Mutating a nanobody against the anti-sigma F factor antagonist

The target was the anti-sigma F factor antagonist from Bacillota: MNYKEERPMSLTYEIKHRNMVVRLDAEIDHHHAEEIRDKLDQLIDMNSIKVLIFDFSNTVFMDSSGIGVIMGRYRKMKQMGGDVGLIHVNDHIQRVLKLSGIYRLVKNYESIQDAIKRLV

The starting nanobody, numbered sequentially along its chain, was: EVQLVESGGGLVQAGGSLRLSCAASGFIFSEHAMYWYRQAPGKEREWVAAISISGITRYADSVKGRFTISRDNSKNTVYLQMNSLKPEDTAVYYCNVIVLYSLFRTGKYWGQGTQVTVSS

Structure prediction before any mutation:
């Protein structure tokens, strides 16, 4: 019984001067977490990324797997002397992020320009 | 110029239904997630529903099962079908978008709002 069709992972990103902004897909769950992680790590290494920014403007759902992707990239970026920021976090996702404790390590910024100024 | 114009609000008795519309212009509608928020008198604005680029929906707990968000990309319009309305749903309803001109250039926009009043 094909009850639910798996959606292809979609990752939209842009890089300027070793700053990478990644617009996350609508849902970040255990089905796609590994693919997201692997793709991000490849891009970070290939482009020597120093600042990684996650954009949540299209994200409507996130579970603990999504938190793990962000936390894992935070640790990777810090080991490389870089940093991680979040932008466009809507109220629904904000609750998930607060409950996870992620804000002890990663900050939510008002804009991409503010994030770059603070993290570079 | 980005414009969001809500309509369809009004006065309705408890248990009734309303359908809100938000007509959008000035950006590529099909490439953006859309949001409904509401603000009751004396309260902070709260998230109600979201619909992703691909049509995945999420709802605040207080409206789940009663409200349905949908979109029609051919009409650049997002909808909120509100069923089984309660006096607690009385608020000004706003549609909202974060427009991505690029991942490094974004803007957050709100409509003027439409009043929904649910009498007991």
């Amino acid at each position: 019984m094909n009850y639910k069709e798996e959606r292809p992972m979609s990752l939209t990103y842009e890089i300027k001067h070793r700053n990478m902004v990644v617009r996350l897909d609508a849902e970040i769950d255990h089905h796609h977490a590994e693919e997201i992680r692997d793709k991000l790590d490849q891009l970070i290494d290939m482009n020597s990324i120093k600042v990684l920014i996650f954009d949540f403007s299209n994200t409507v759902f996130m579970d603990s797997s999504g938190i793990g992707v962000i936390m894992g990239r935070y640790r990777k970026m810090k080991q490389m002397g870089g940093d991680v920021g979040l932008i466009h976090v809507n109220d629904h996702i904000q609750r998930v992020l607060k409950l996870s404790g992620i804000y002890r390590l990663v900050k939510n910024y008002e804009s991409i320009q503010d994030a770059i100024k603070r993290l570079v | 110029e980005v414009q969001l114009v809500e309509s369809g609000g009004g006065l309705v008795q408890a248990g009734g239904s309303l359908r809100l519309s938000c007509a959008a212009s000035g950006f590529i509608f099909s490439e953006h997630a859309m949001y409904w928020y509401r603000q009751a008198p004396g309260k902070e604005r709260e998230w109600v529903a979201a619909i992703s680029i691909s049509g995945i929906t999420r709802y605040a707990d207080s409206v789940k099962g009663r409200f349905t968000i949908s979109r029609d990309n051919s009409k650049n319009t997002v909808y909120l079908q509100m069923n089984s309305l309660k006096p607690e749903d009385t608020a000004v309803y706003y549609c909202n978008v974060i427009v991505l001109y690029s991942l490094f250039r974004t803007g957050k926009y709100w409509g003027q709002g439409t009043q929904v009043t649910v009498s007991s």

All structures and effects described here were predicted computationally at the binding interface, not measured.

The first variant combined E31N in CDR1 with T106S and G107E in CDR3 and was predicted to improve binding. S106 kept the hydrogen bond that threonine had made to target H88 but gave up its packing there. Position 31 still only grazed target R23, and position 107 made no steady contact before or after. These contacts did not explain the gain, and no mutation could be credited alone. This variant became the current lead.

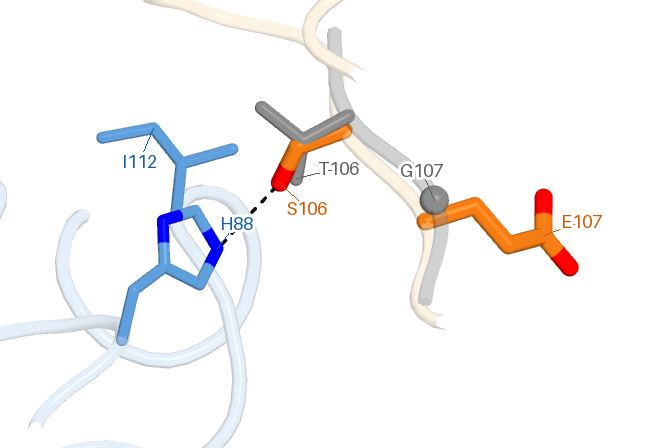
T106S and G107E near target H88 and I112, with old side chains in gray, new ones in orange and target residues in blue. Here and below, any dashes link polar atoms that lie close in one sampled model; a bond that most other predictions lack is treated as absent in the text.

Adding N31R, L103F and F104Y to the current lead was computed to be strongly unfavorable. In CDR3, L103 had lain against T12, Y13, E14 and V21 on the target's strands, with a backbone hydrogen bond to E14. F103 reached target K16 but lost T12, Y13 and that bond. F104 had nestled among target E14, I15, K16, N19, V21 and I112, whereas Y104 retained only K16. A new backbone bond from R31 to target N58 evidently did not compensate for the weakened CDR3 packing.

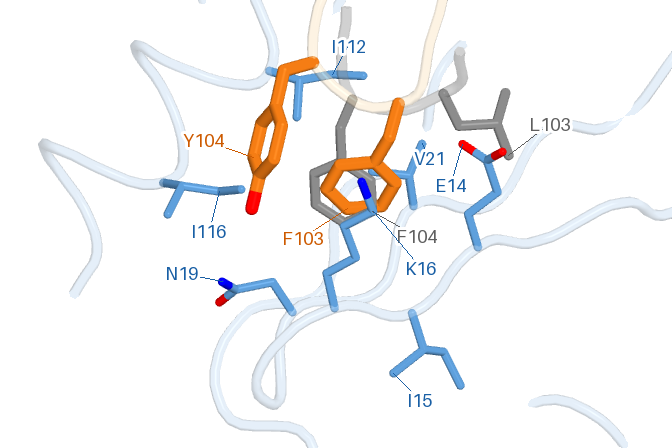
L103F and F104Y among target E14, I15, K16, N19, V21, I112 and I116.

S52G in CDR2, together with S102E and R105N in CDR3, was expected to hurt greatly. The complex could no longer be modelled with confidence. S52 had rested against target A26 and V60, while S102 and R105 had only brushed target E14 and I112, respectively. Glycine may have loosened CDR2, or the new glutamate may have been repelled by target E14, but these effects could not be separated.

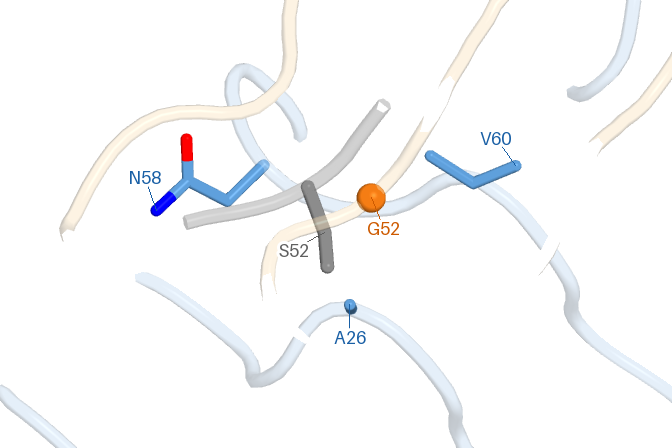
S52G beside target A26, N58 and V60.

The single CDR3 mutation I98L was predicted to be highly deleterious. I98 had packed against target loop residues S57 and H88, and with leucine no reliable binding arrangement emerged. The two side chains have the same size and similar hydrophobicity but branch at different carbons, which suggested that shape mattered at this position.

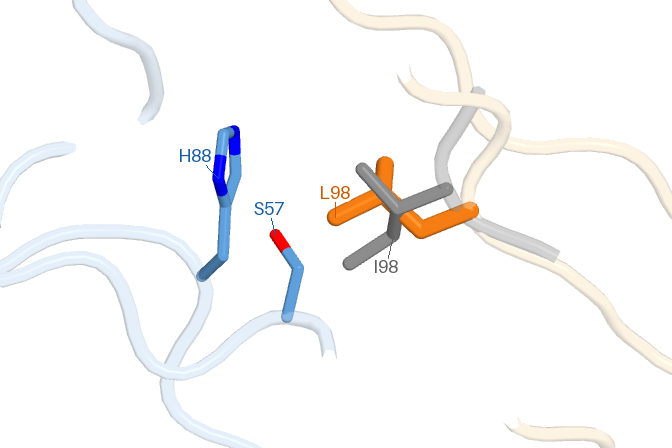
I98L next to target S57 and H88.

L103H was predicted to impair binding severely. Histidine kept leucine's packing partners, added target R23, and formed hydrogen bonds to target T12 and the backbone of Y13. However, the backbone bond to target E14 disappeared, and binder I53 lost its hold on target N58, which bonded to binder N31 and A33 instead. The polar ring appeared to shift the whole nanobody, at a cost that its new bonds did not repay.

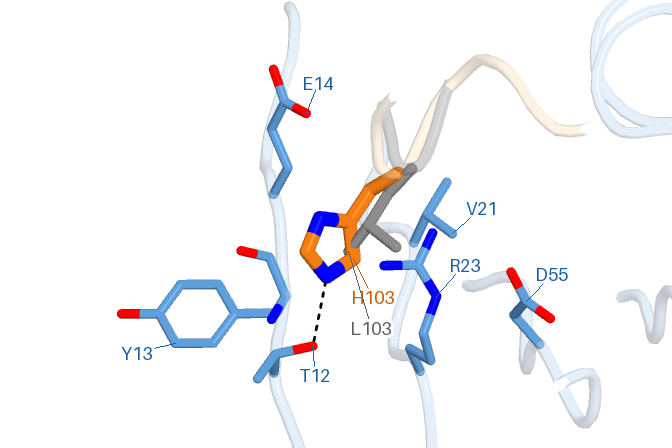
L103H with target T12, Y13, E14, V21, R23 and D55.

A variant with three new tyrosines in CDR3, I98Y, S102Y and F104Y, was computed to be very unfavorable. No dependable model showed what replaced the packing of I98 against target S57 and H88, or of F104 around target V21. Crowding at position 98 or an added hydroxyl at position 104 could have been responsible, and a contribution from Y102 could not be excluded.

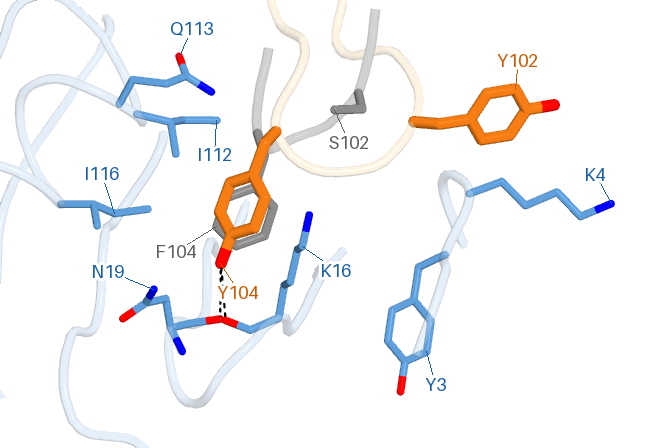
F104Y and S102Y with target Y3, K4, K16, N19, I112, Q113 and I116.

Combining S52T and I53M in CDR2 with I98V was expected to hurt substantially. The nanobody's placement became uncertain. All three original residues had touched target loops: S52 at A26 and V60, I53 at N58, and I98 at S57 and H88. Each mutation was chemically mild, but together they may have reshaped too much of this surface.

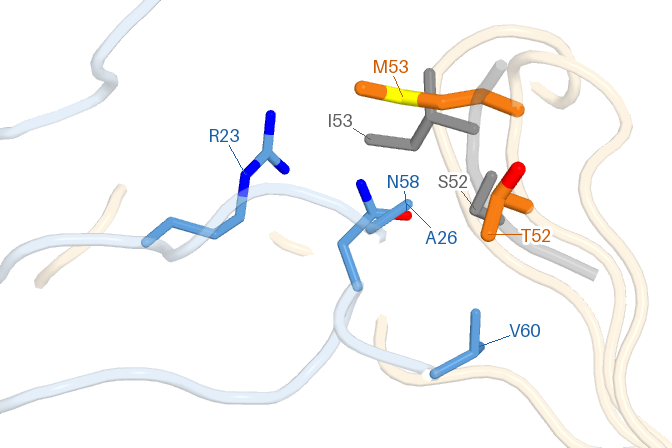
S52T and I53M near target R23, A26, N58 and V60.

On its own, I53K was predicted to be strongly deleterious. Isoleucine had packed against target N58 while its backbone formed a hydrogen bond to the same residue, and the lysine variant gave no trustworthy complex. Lysine has the same backbone groups, so the likely problem was a flexible, charged side chain replacing a compact hydrophobic one, perhaps too near the positive charge of target R23.

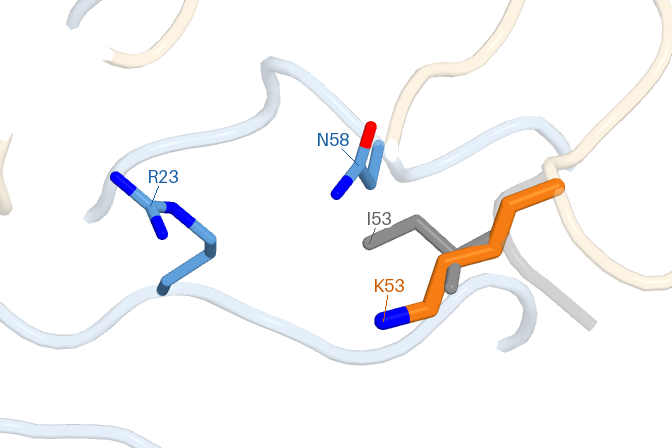
I53K beside target R23 and N58.

R105L was predicted to be roughly neutral. Arginine had made only glancing contact with target I112, and leucine lightly touched I112 and Q113 on the same helix. This CDR3 position apparently lay at the rim of the interface, where removing a charge mattered little. The current lead kept R105.

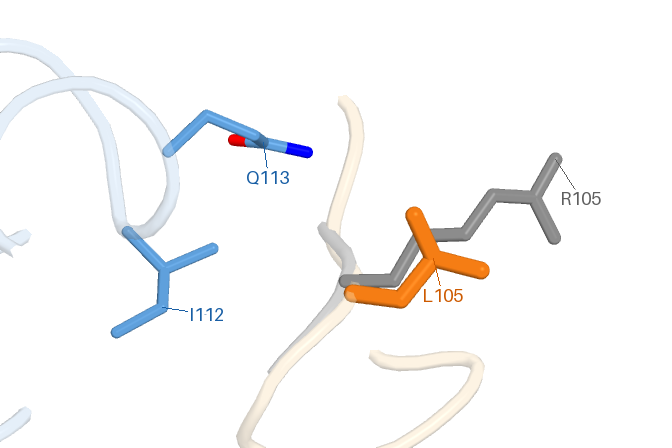
R105L near target I112 and Q113.

A33V and Y35W in CDR1, joined by F104V, were predicted to impair binding greatly. V33 packed against target N58, which alanine had only skimmed, but binder I53 lost its contacts there. Y35 had formed hydrogen bonds to target N90 and the backbone of S57; W35, lacking the hydroxyl, made neither, although it packed against N90 and V60. V104 touched only target I112, leaving the strand residues that phenylalanine had covered. Lost hydrogen bonds and lost packing probably both contributed.

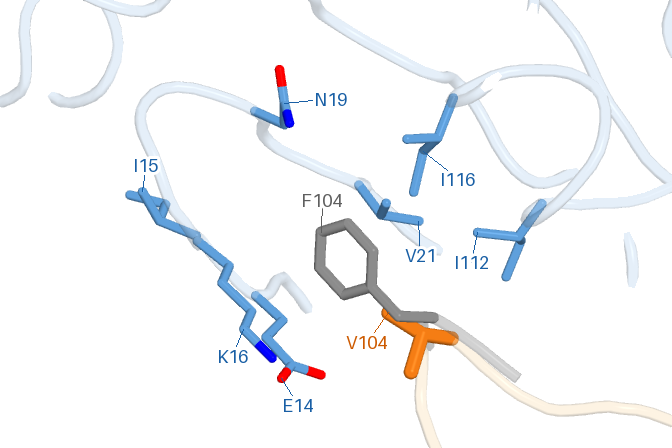
F104V among target E14, I15, K16, N19, V21, I112 and I116.

The conservative mutation L103I was computed to be highly unfavorable. The structure prediction did not settle on a credible complex. Isoleucine branches close to the backbone, which may have disturbed both the fit against target T12, Y13 and V21 and the backbone bond to E14. As at position 98, the two isomers were not interchangeable.

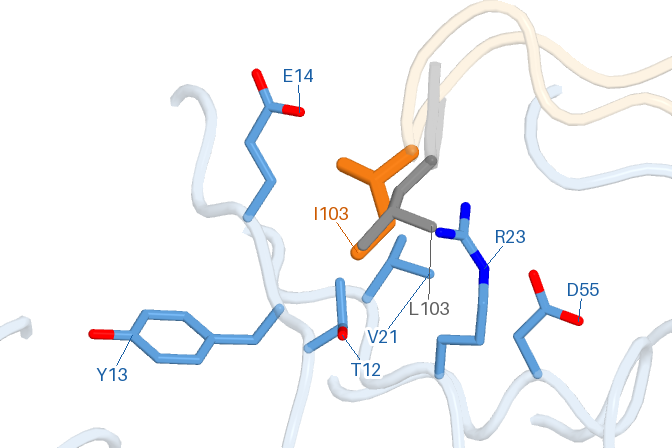
L103I with target T12, Y13, E14, V21, R23 and D55.

I98D was expected to hurt binding badly. This variant also could not be placed reliably on the target. Aspartate put a short, charged side chain where isoleucine had packed against target S57 and H88. Burying a carboxylate is costly, although the earlier leucine result suggested that losing isoleucine's shape could have been enough.

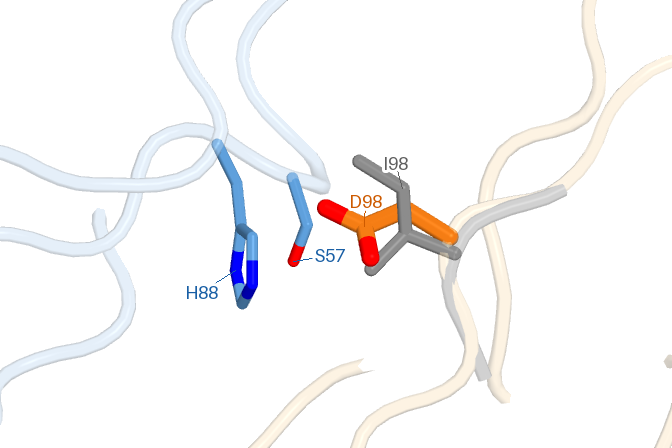
I98D beside target S57 and H88, with the variant laid onto the earlier design's pose.

Together, Y35E, S52M and I53N were predicted to be severely deleterious. No well-defined complex resulted. The mutations removed the tyrosine that had bonded to target S57 and N90, put a long side chain in serine's place beside target A26 and V60, and made the residue against target N58 polar. Any of these could have disrupted the fit.

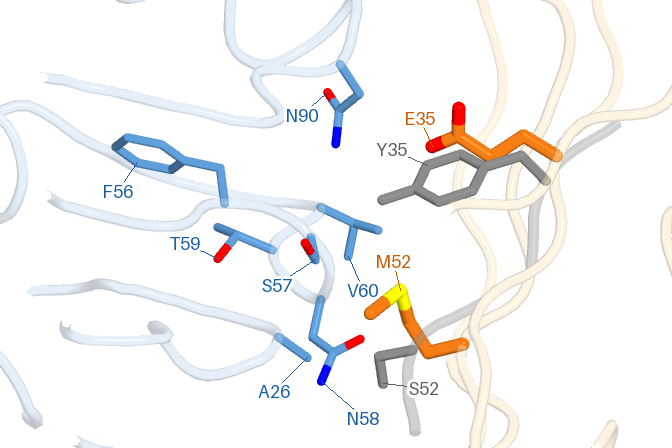
S52M and Y35E near target A26, F56, S57, N58, T59, V60 and N90.

A large unfavorable effect was computed for L103D. Aspartate kept the backbone bond to target E14 and gained a salt bridge with target K16, but it brought a negative charge close to E14 and lost all of leucine's packing. Elsewhere, binder I53 again lost target N58, and binder Y35 no longer packed against target N90. Alongside the other mutations at position 103, this suggested that leucine's hydrophobic fit was worth more than added polar interactions.

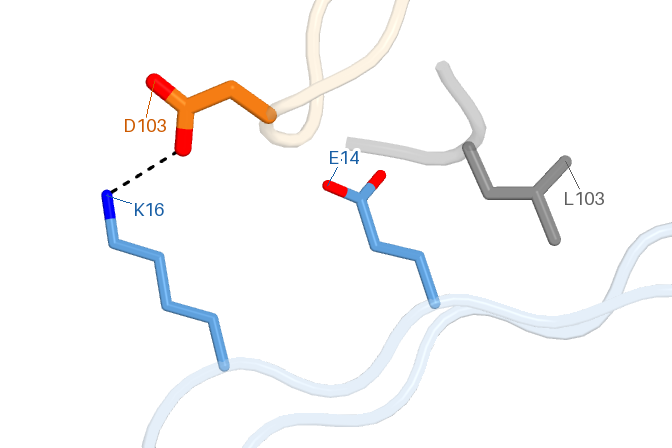
L103D with target E14 and K16, with the old binder laid onto the new pose.

In CDR2, A50P was predicted to improve binding. Alanine had hardly reached target V60, whereas the proline ring packed against it. The extra nonpolar surface probably filled a small gap beside this hydrophobic loop residue, and proline may also have stiffened the start of CDR2. This variant became the current lead, carrying A50P along with E31N, T106S and G107E.

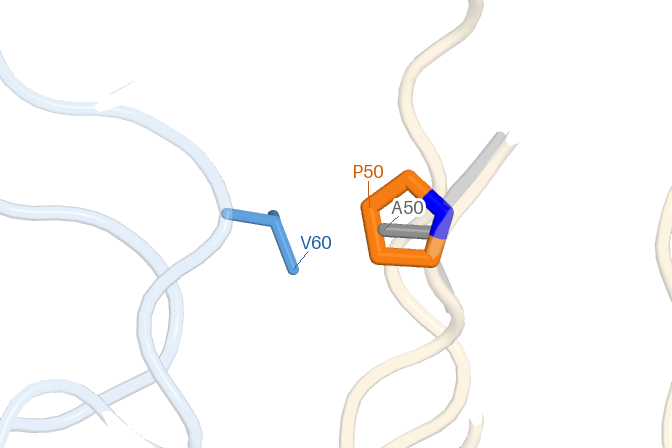
A50P against target V60.

F104S was expected to hurt severely. In the current lead, F104 lay among target strand residues E14, I15, K16, N19 and V21 and helix residue I116. With serine, the binding geometry was no longer predicted with confidence. A small polar side chain could not be expected to cover that surface, and this single mutation supported the importance of phenylalanine suggested by the earlier combinations.

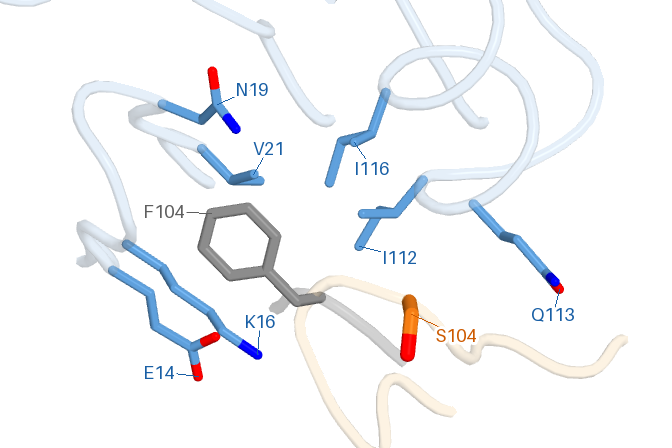
F104S with target E14, K16, N19, V21, I112, Q113 and I116.

The CDR3 mutation L100F was predicted to impair binding. Leucine had only loosely approached target R23, D55, S57 and H88. Phenylalanine packed against each of them, and binder L103 gained contact with R23 as well. The added contacts did not explain the loss, though pressing a large nonpolar ring onto polar and charged groups may have displaced water without replacing its hydrogen bonds.

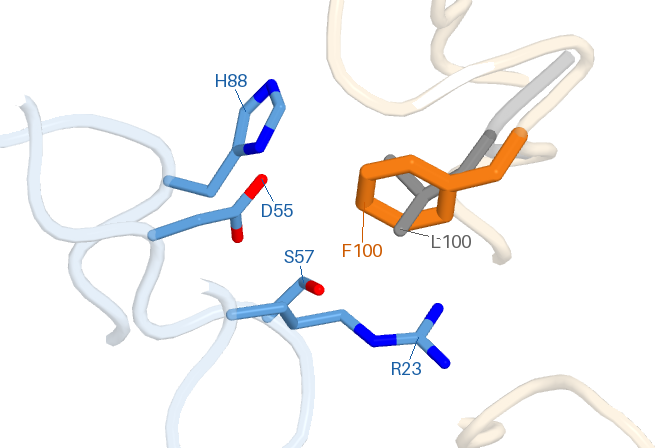
L100F beside target R23, D55, S57 and H88.

The best design overall carried E31N, A50P, T106S and G107E. It had a confidently modelled interface and was predicted to bind far better than the starting nanobody. Its sequence was: EVQLVESGGGLVQAGGSLRLSCAASGFIFSNHAMYWYRQAPGKEREWVAPISISGITRYADSVKGRFTISRDNSKNTVYLQMNSLKPEDTAVYYCNVIVLYSLFRSEKYWGQGTQVTVSS

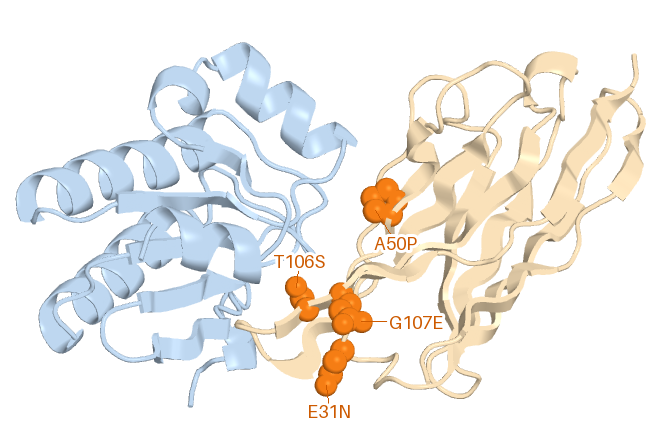
The final complex, with the target in pale blue, the binder in pale orange and side chains that differ from the start as orange spheres.

Against this target, the predictions favored closely fitted hydrophobic side chains in CDR3: leucine at 103 on the strands around target E14 and V21, phenylalanine at 104 between those strands and the helix bearing I116, and isoleucine at 98 against H88. On the target's loops, they favored isoleucine at binder position 53 against N58 and proline at 50 against V60. The best design also retained hydrogen bonds from Y35 to target S57 and N90 and from S106 to target H88, a salt bridge from binder R58 to target E27, and packing by binder W47, S52 and I56, although these were not tested individually.

The predictions argued against charged residues at binder positions 53, 98 and 103, a small polar residue at 104, a bulky aromatic at 100, and even swaps between leucine and isoleucine at 98 and 103. Position 105 tolerated leucine. More contacts were not in themselves favorable, and the one gain traceable to a single mutation came from adding a little nonpolar surface beside target V60.